Designing a helical binder for the face of a plant SUMO

One aspartate gives this site its character. It sits on a strand of the target with greasy side chains close by and other acidic residues within reach, so a binder has to satisfy charge and oil almost in the same spot. The target is a small ubiquitin-related modifier (SUMO) from Arecaceae, the palm family; proteins of this kind are attached to other proteins to change their behavior. Nothing here was measured at the bench: the structures and the effects on binding are all computed predictions.

Target sequence: MSVVMAKEDNRRFSERSSRINIKIVSNDGYDSVTVRVKRSVKMKDLMKAYNDRRSVDSNTFEFLLDGHRIQGEQTPDELEMKDGDEIDAMVHGHGGSFLLLYL

Starting binder, a 75-residue minibinder: MSEEEKEIRRFILKVQIMALTRELFGLKYAQWNLNKAIDADPGNEAAKRAKAIVVKQIKETKEKIKILEEQLAAV

In silico complex, binder last:
Amino acid sequence: MSVVMAKEDNRRFSERSSRINIKIVSNDGYDSVTVRVKRSVKMKDLMKAYNDRRSVDSNTFEFLLDGHRIQGEQTPDELEMKDGDEIDAMVHGHGGSFLLLYL
Amino acid sequence: MSEEEKEIRRFILKVQIMALTRELFGLKYAQWNLNKAIDADPGNEAAKRAKAIVVKQIKETKEKIKILEEQLAAV
Repeated sequence: MSVVMAKEDNRRFSERSSRINIKIVSNDGYDSVTVRVKRSVKMKDLMKAYNDRRSVDSNTFEFLLDGHRIQGEQTPDELEMKDGDEIDAMVHGHGGSFLLLYL
Repeated sequence: MSEEEKEIRRFILKVQIMALTRELFGLKYAQWNLNKAIDADPGNEAAKRAKAIVVKQIKETKEKIKILEEQLAAV
């Protein structure tokens, strides 16, 4: 897995520029998670790491970038993502109204 | 402001942020559905116009949340 959360990733310039922070926000009231990954990581690896962190099955969330479904074989580079970009982890079948249960 | 008054202000700001966050995810869900509609029929000009509105509303709602989060941090 290429997901890395470490300050020590300030090595050589080329290695530092190869990584970005991605913020994962969910529609179920869970706090957002920020992960630092290589621009070349497969999104399926990031999604698996998130699912493992949430202790949920792979079919729990649909992962979206600006409302577009992220495909597992895509990379941040292919998606033209920038440092600090957000992806949405959306529970199927619900608009924002189901989040009221977490207030 | 007393500590009790600050806690009330924090609570009110948190409620406001949660309501806007709910609205924001509703807009994101609408964006997702509109993108699917456009992918299925690229000639659907009504869906494209609706998406432009939703994208603008997402941006505006994020800004409102940011302002409230700054206020909450300052209490």

The aspartate is the target's D88. Around it lie V25, S26 and M90 on strands, N27 on a loop, and E86 further along the strand. Beyond M90 the surface runs to E62 and L64, then to a loop made of D66, G67 and H68. The binder covers this mostly with its first helix. In the starting model, F25 sat against V25, S26, N27 and M90; K28 formed a salt bridge with D88; Y29 lay on M90, H94 and G95; Q31 and W32 covered the D66/G67 and E62/L64 areas; and N35 hydrogen-bonded to the loop. From the second helix, K62 paired with E86. Each step below changed two residues of the best design so far, called the template.

Step 1. The mutations were K51N/K62R, both on the binder's second helix. K51 only grazed the target's H68, while K62 held a salt bridge with E86. If the binder is given K51N/K62R, it will likely bind the target much worse. The template stayed as it was. The model gave no reliable placement for either new side chain. Arginine keeps the positive charge, so charge alone doesn't account for the drop, and the contacts leave it unexplained.

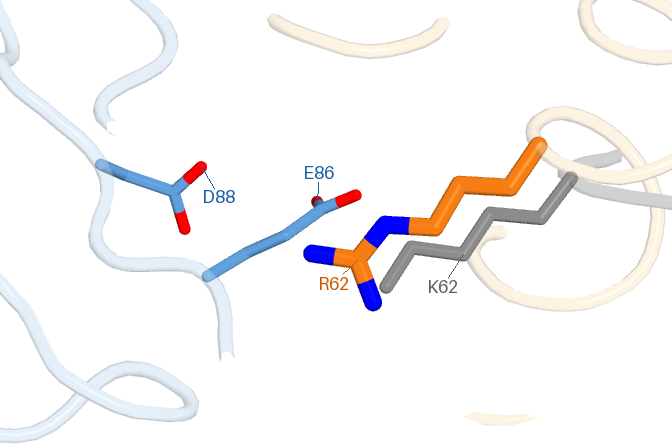
Close-up of K62R, with the old side chain gray, the new one orange, and the target's E86 and D88 blue. Only one of the repeated predictions is pictured each time, with dashes for its possible hydrogen bonds; the text goes by what most predictions agree on, which may be fewer bonds.

Step 2. Next came K28L/Y29M, neighbors on the first helix. K28 was paired with the target's D88, and Y29 lay over M90, H94 and G95. The binding outcome for K28L/Y29M, with the template as the point of comparison, is predicted to be a large loss, so the template was kept. The modelled complex was too uncertain to show new contacts. A likely factor is that leucine has no charge to offer D88, though the pair can't be separated here.

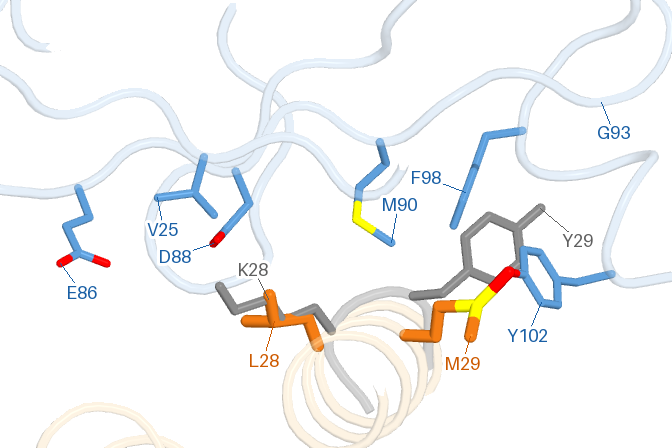
Close-up of K28L and Y29M near the target's V25, E86, D88, M90, G93, F98 and Y102.

Step 3. W32H/N35S changed two residues one helical turn apart. W32 covered E62, L64 and G67 on the target; N35 hydrogen-bonded to H68 and to the backbone of D66 and G67. My guess is that W32H/N35S weakens binding considerably. The template carried on unchanged. No trustworthy pose came out for either replacement. Both are smaller than what they replaced, which probably left the loop and the E62/L64 patch less well covered.

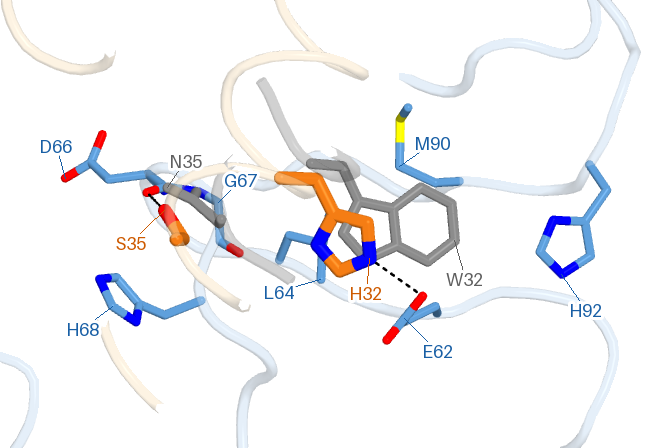
Close-up of W32H and N35S with the target's E62, L64, D66, G67, H68, M90 and H92.

Step 4. M18L/Y29L touched the first helix again. M18 had only a marginal contact with the target's L103, and Y29 was the tyrosine over M90, H94 and G95. If the binder is given M18L/Y29L, it will likely bind the target no differently. The template was not replaced. L29 kept its place against M90 but gave up H94 and G95, and L18 had no lasting contact. The hydrophobic contact with M90 may be the part of Y29's role that matters most.

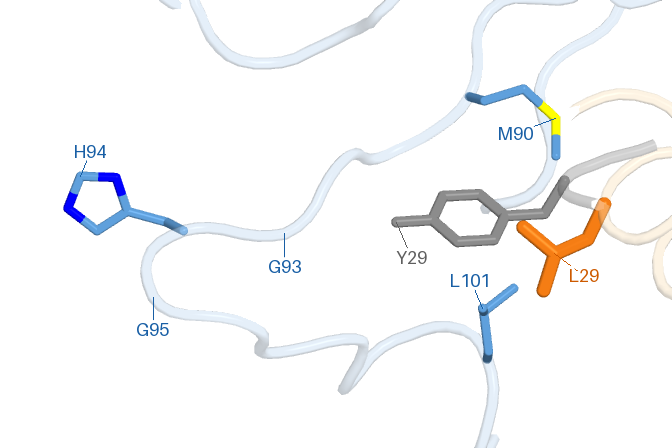
Close-up of Y29L beside the target's M90, G93, H94, G95 and L101.

Step 5. The mutations R22S/Q31M followed. R22 brushed the target's L99, and Q31 rested on D66 and G67. The binding outcome for R22S/Q31M, with the template as the point of comparison, is predicted to be a loss, and the template remained. M31 still rested on D66 and G67, while S22 made no steady contact. Methionine is nonpolar, perhaps a poor match for an acidic neighbor such as D66.

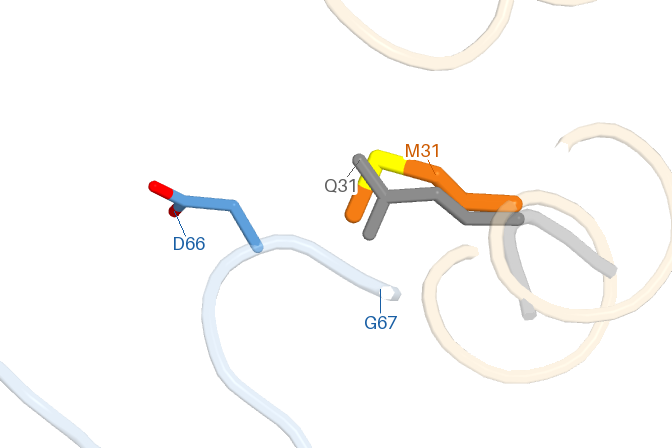
Close-up of Q31M against the target's D66 and G67.

Step 6. The same two positions changed again, this time as R22K/Q31R, starting from the same marginal touch on L99 and the same contact with D66 and G67. My guess is that R22K/Q31R strengthens binding. Both mutations entered the template. R31 stayed on D66 and G67 and added a salt bridge with D88, while K22 had no steady contact. Y29 also gained hydrogen bonds to N27 and to the backbone of V91. The new charge pairing is the likeliest reason, though the two mutations were not tested apart.

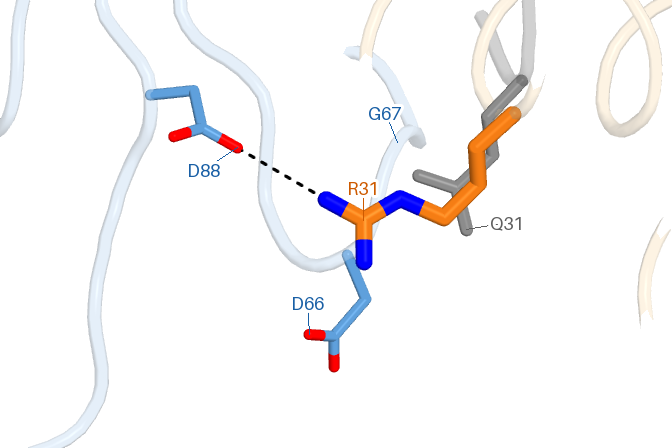
Close-up of Q31R with the target's D66, G67 and D88.

Step 7. R31Q/K62L put glutamine back at position 31 and removed the lysine that paired with the target's E86. R31 had been holding D66, G67 and D88. If the binder is given R31Q/K62L, it will likely bind the target much worse. The template kept R31 and K62. Neither new side chain could be placed with confidence. The pair gives up two positive charges facing an acidic surface, which probably explains much of the drop.

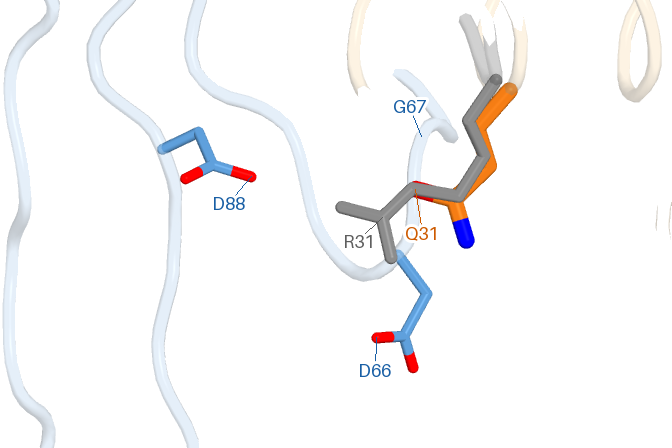
Close-up of R31Q with the target's D66, G67 and D88.

Step 8. In K22H/K28M, K22 had no steady contact to lose, whereas K28 was in its salt bridge with the target's D88. The binding outcome for K22H/K28M, with the template as the point of comparison, is predicted to be a large loss. The template stood. The model didn't settle on a position for either residue. Methionine can't replace lysine's charge next to D88, and that is the probable cause.

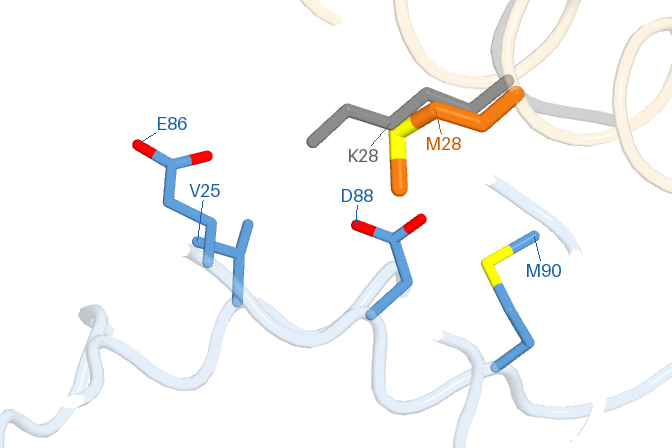
Close-up of K28M near the target's V25, E86, D88 and M90.

Step 9. K28H/Y29Q altered the neighboring pair once more. K28 was bound to D88; Y29 touched M90, H94 and G95 and hydrogen-bonded to N27 and the backbone of V91. My guess is that K28H/Y29Q weakens binding by a wide margin. The template was left alone. No dependable contacts could be read for the new residues. Histidine is often uncharged near neutral pH, so it may pair less reliably with D88, and glutamine lacks tyrosine's ring.

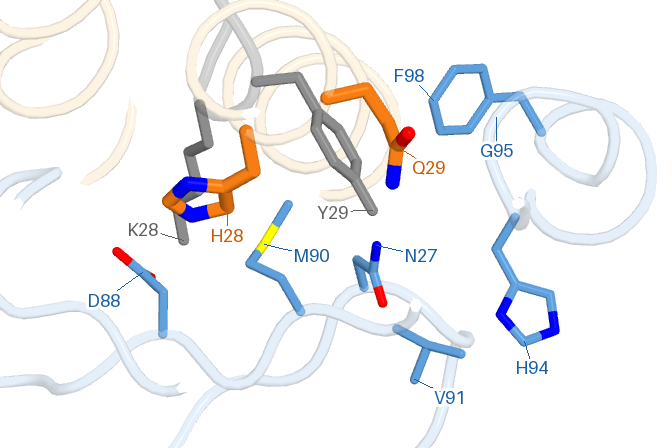
Close-up of K28H and Y29Q with the target's N27, D88, M90, V91, H94, G95 and F98.

Step 10. K28M returned, now alongside D39N. K28 still held the target's D88, and D39 barely reached H68. If the binder is given K28M/D39N, it will likely bind the target much worse. The template did not change. The predicted complex was again too unsure to interpret. The lost charge at position 28 is the simplest suspect, since D39 had little contact to begin with.

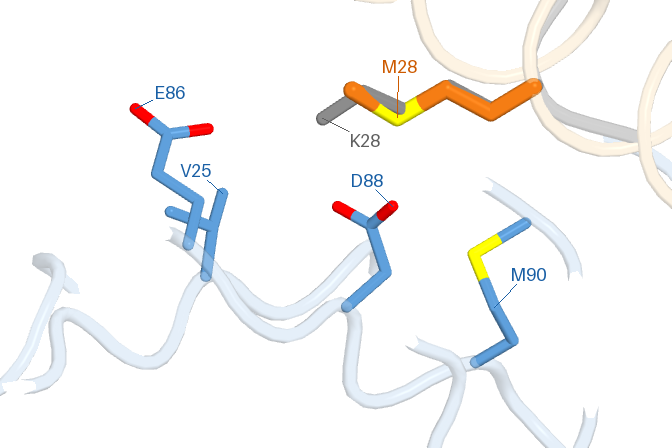
Close-up of K28M laid onto the earlier design's pose, with the target's V25, E86, D88 and M90.

Step 11. R31K/N35D changed the two residues that met the D66/G67 loop. R31 also paired with D88, and N35 hydrogen-bonded to H68 and to the loop's backbone. The binding outcome for R31K/N35D, with the template as the point of comparison, is predicted to be a large loss, so neither mutation was kept. Their new positions were not resolved. Lysine preserves the charge at 31, so the negative charge that N35D brings close to D66 may be the greater problem.

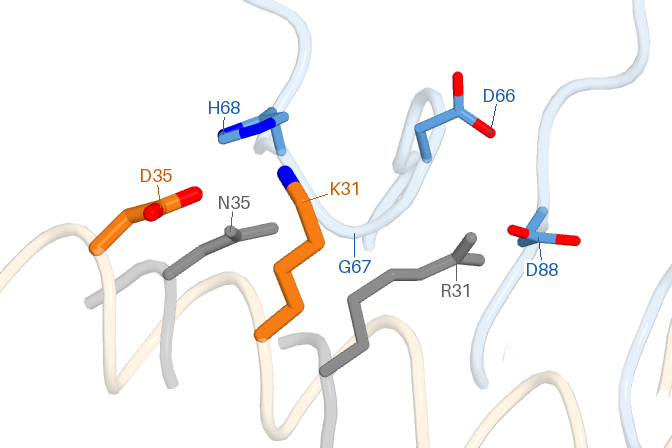
Close-up of R31K and N35D with the target's D66, G67, H68 and D88.

Step 12. With K22Y/N35T, a residue lacking steady contact changed together with the loop-binding asparagine. My guess is that K22Y/N35T weakens binding. The template held. T35 still lay against the target's G67 and H68 but made none of N35's hydrogen bonds, a plausible reason for the loss. Y22 only skimmed L101 and L103. Nearby, K28 picked up M90 as F25 let go of it.

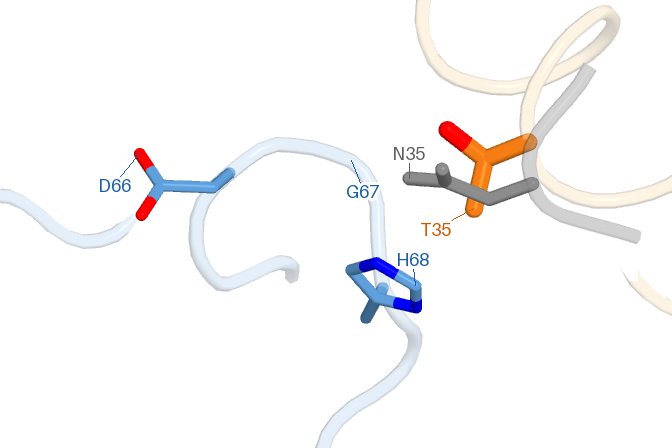
Close-up of N35T at the target's D66, G67 and H68.

Step 13. K22G/F25L paired the contact-free K22 with F25, which was packed against the target's S26, N27 and M90. If the binder is given K22G/F25L, it will likely bind the target about equally well. The template was retained. L25 kept only N27, while K28 gained contact with M90 and Y29 lost H94. The new M90 contact may have made up for some of what leucine gave up.

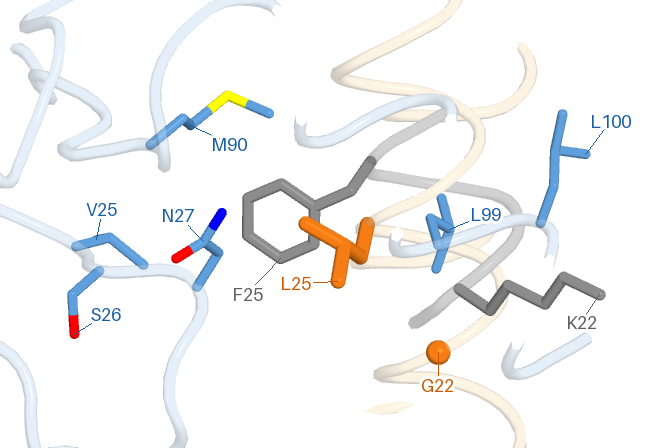
Close-up of K22G and F25L with the target's V25, S26, N27, M90, L99 and L100.

Step 14. K22I/N35H went back to the asparagine at the loop. The binding outcome for K22I/N35H, with the template as the point of comparison, is predicted to be a large loss, and the template was unchanged. H35 kept hydrogen bonds to H68 and the backbone of G67, and lay against both residues, but the bond to D66's backbone was gone. Y29 also lost H94, and I22 found no steady contact. These modest changes don't explain so large a drop.

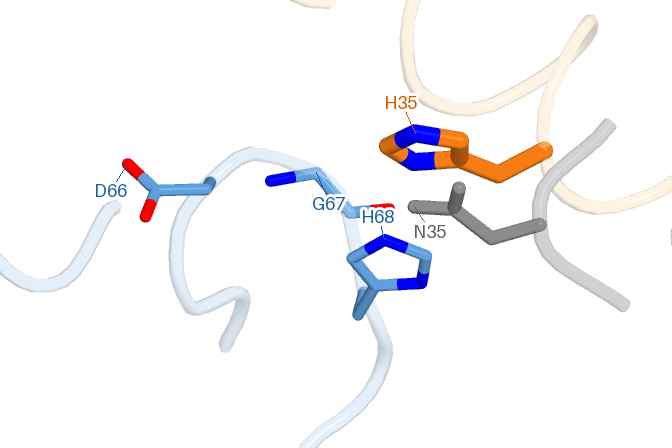
Close-up of N35H with the target's D66, G67 and H68.

Step 15. K22G/F25W repeated the glycine from step 13 but put tryptophan at position 25, where F25 touched the target's S26, N27 and M90. My guess is that K22G/F25W strengthens binding. Both mutations joined the template. W25 reached V25, S26, N27, D88 and M90, although Y29 lost its hydrogen bond to N27 and its contact with H94. With K22G common to both steps, the comparison favors tryptophan over leucine, probably because its large aromatic surface covers more of the patch.

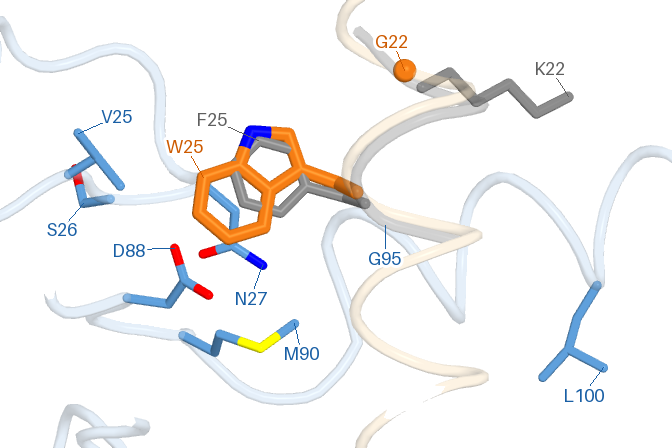
Close-up of K22G and F25W with the target's V25, S26, N27, D88, M90, G95 and L100.

Step 16. V15R/W32R introduced two arginines. V15 had no steady contact, and W32 lay on the target's E62 and L64. If the binder is given V15R/W32R, it will likely bind the target better. The template took on both. R32 still covered E62 and L64 and added a salt bridge with E62, the likely source of the gain. R15 touched nothing steadily, so any contribution from it is unclear.

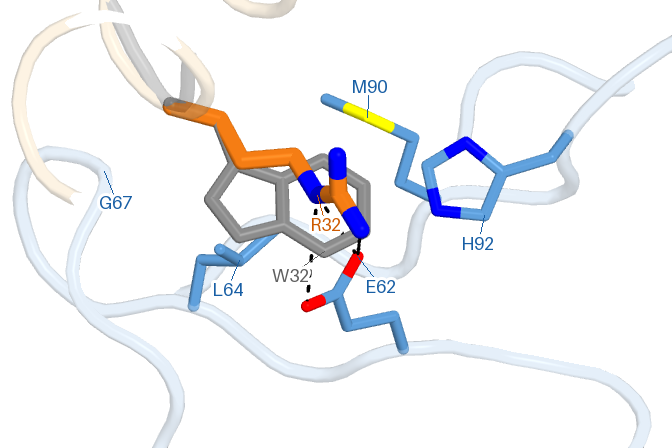
Close-up of W32R with the target's E62, L64, G67, M90 and H92.

Step 17. K28M/R31A changed both residues that were salt-bridged to the target's D88. The binding outcome for K28M/R31A, with the template as the point of comparison, is predicted to be a large loss. The template kept both charges. M28 touched D88 and M90, A31 touched only G67, and the whole pose shifted. Y29 regained bonds to N27 and V91's backbone, and D39 paired with R69, but R32 lost L64 and N35 lost H68 and its bond to D66. Leaving D88 without a charged partner is the likely cause.

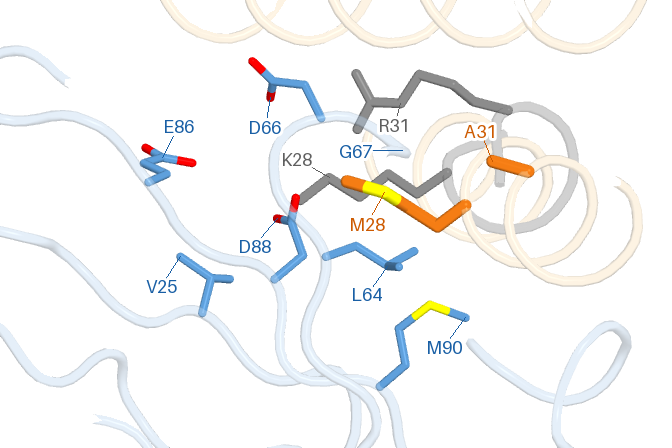
Close-up of K28M and R31A with the target's V25, L64, D66, G67, E86, D88 and M90.

Step 18. Y29F/R32N removed a hydroxyl and a charge. By now Y29 only grazed the target's M90, while R32 lay on L64 and was paired with E62. My guess is that Y29F/R32N weakens binding severely. The template stayed. F29 made a fuller contact with M90, but N32 merely skimmed L64, G67 and M90. Losing the charge opposite E62 probably outweighed the gain at position 29.

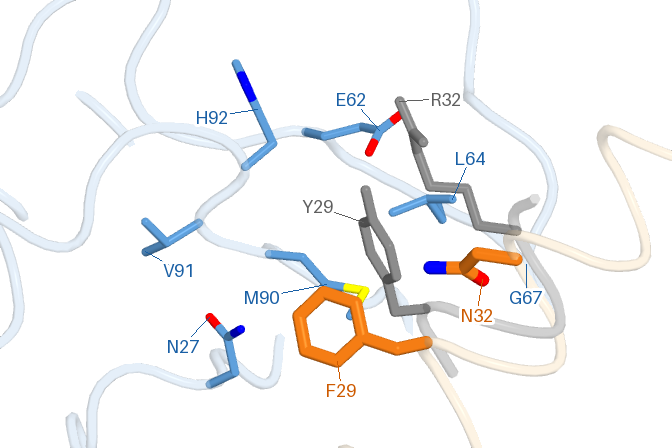
Close-up of Y29F and R32N with the target's N27, E62, L64, G67, M90, V91 and H92.

The best design overall is therefore the one from step 16, predicted to bind far better than the starting binder. It carries V15R, R22G, F25W, Q31R and W32R.

Final sequence: MSEEEKEIRRFILKRQIMALTGELWGLKYARRNLNKAIDADPGNEAAKRAKAIVVKQIKETKEKIKILEEQLAAV

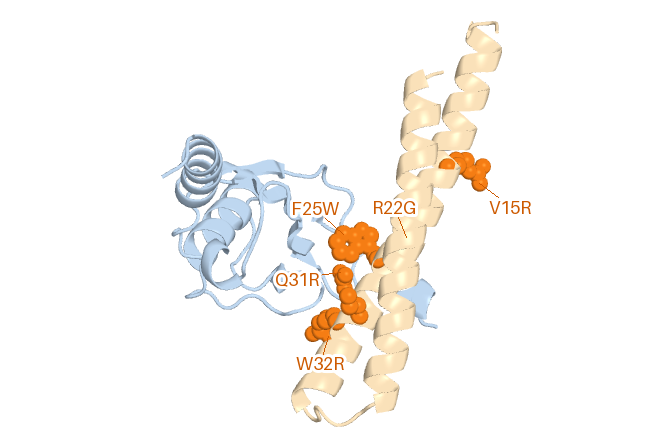
The whole final complex, with the target pale blue, the binder pale orange, and the side chains that differ from the start shown as orange spheres.

What does this target want from a binder? The predictions favor positive charge set against its acidic residues, with a broad aromatic beside them. Position 28 wants a lysine for D88: leucine, histidine and methionine all appeared in pairs with large predicted losses, though never alone. Position 31 favors arginine, which reaches both D88 and the D66/G67 loop; methionine, alanine and a return to glutamine all came with losses, and so did lysine, but alongside N35D. Position 32 favors arginine for E62 and L64, ahead of tryptophan, with histidine and asparagine both in losing pairs.

Position 25 wants a large aromatic, with tryptophan ahead of phenylalanine and leucine, to cover V25, N27 and M90. Position 35 is best left as asparagine, since serine, aspartate, threonine and histidine all came with losses. Position 62 is best left as lysine facing E86; even arginine came with a large loss, which the contacts don't explain. Position 29 looks more forgiving, because leucine was tolerated there, and position 22 accepted glycine without apparent cost. Above all, avoid stripping positive charge from the face that meets D88, E62 and E86, or putting negative charge next to D66.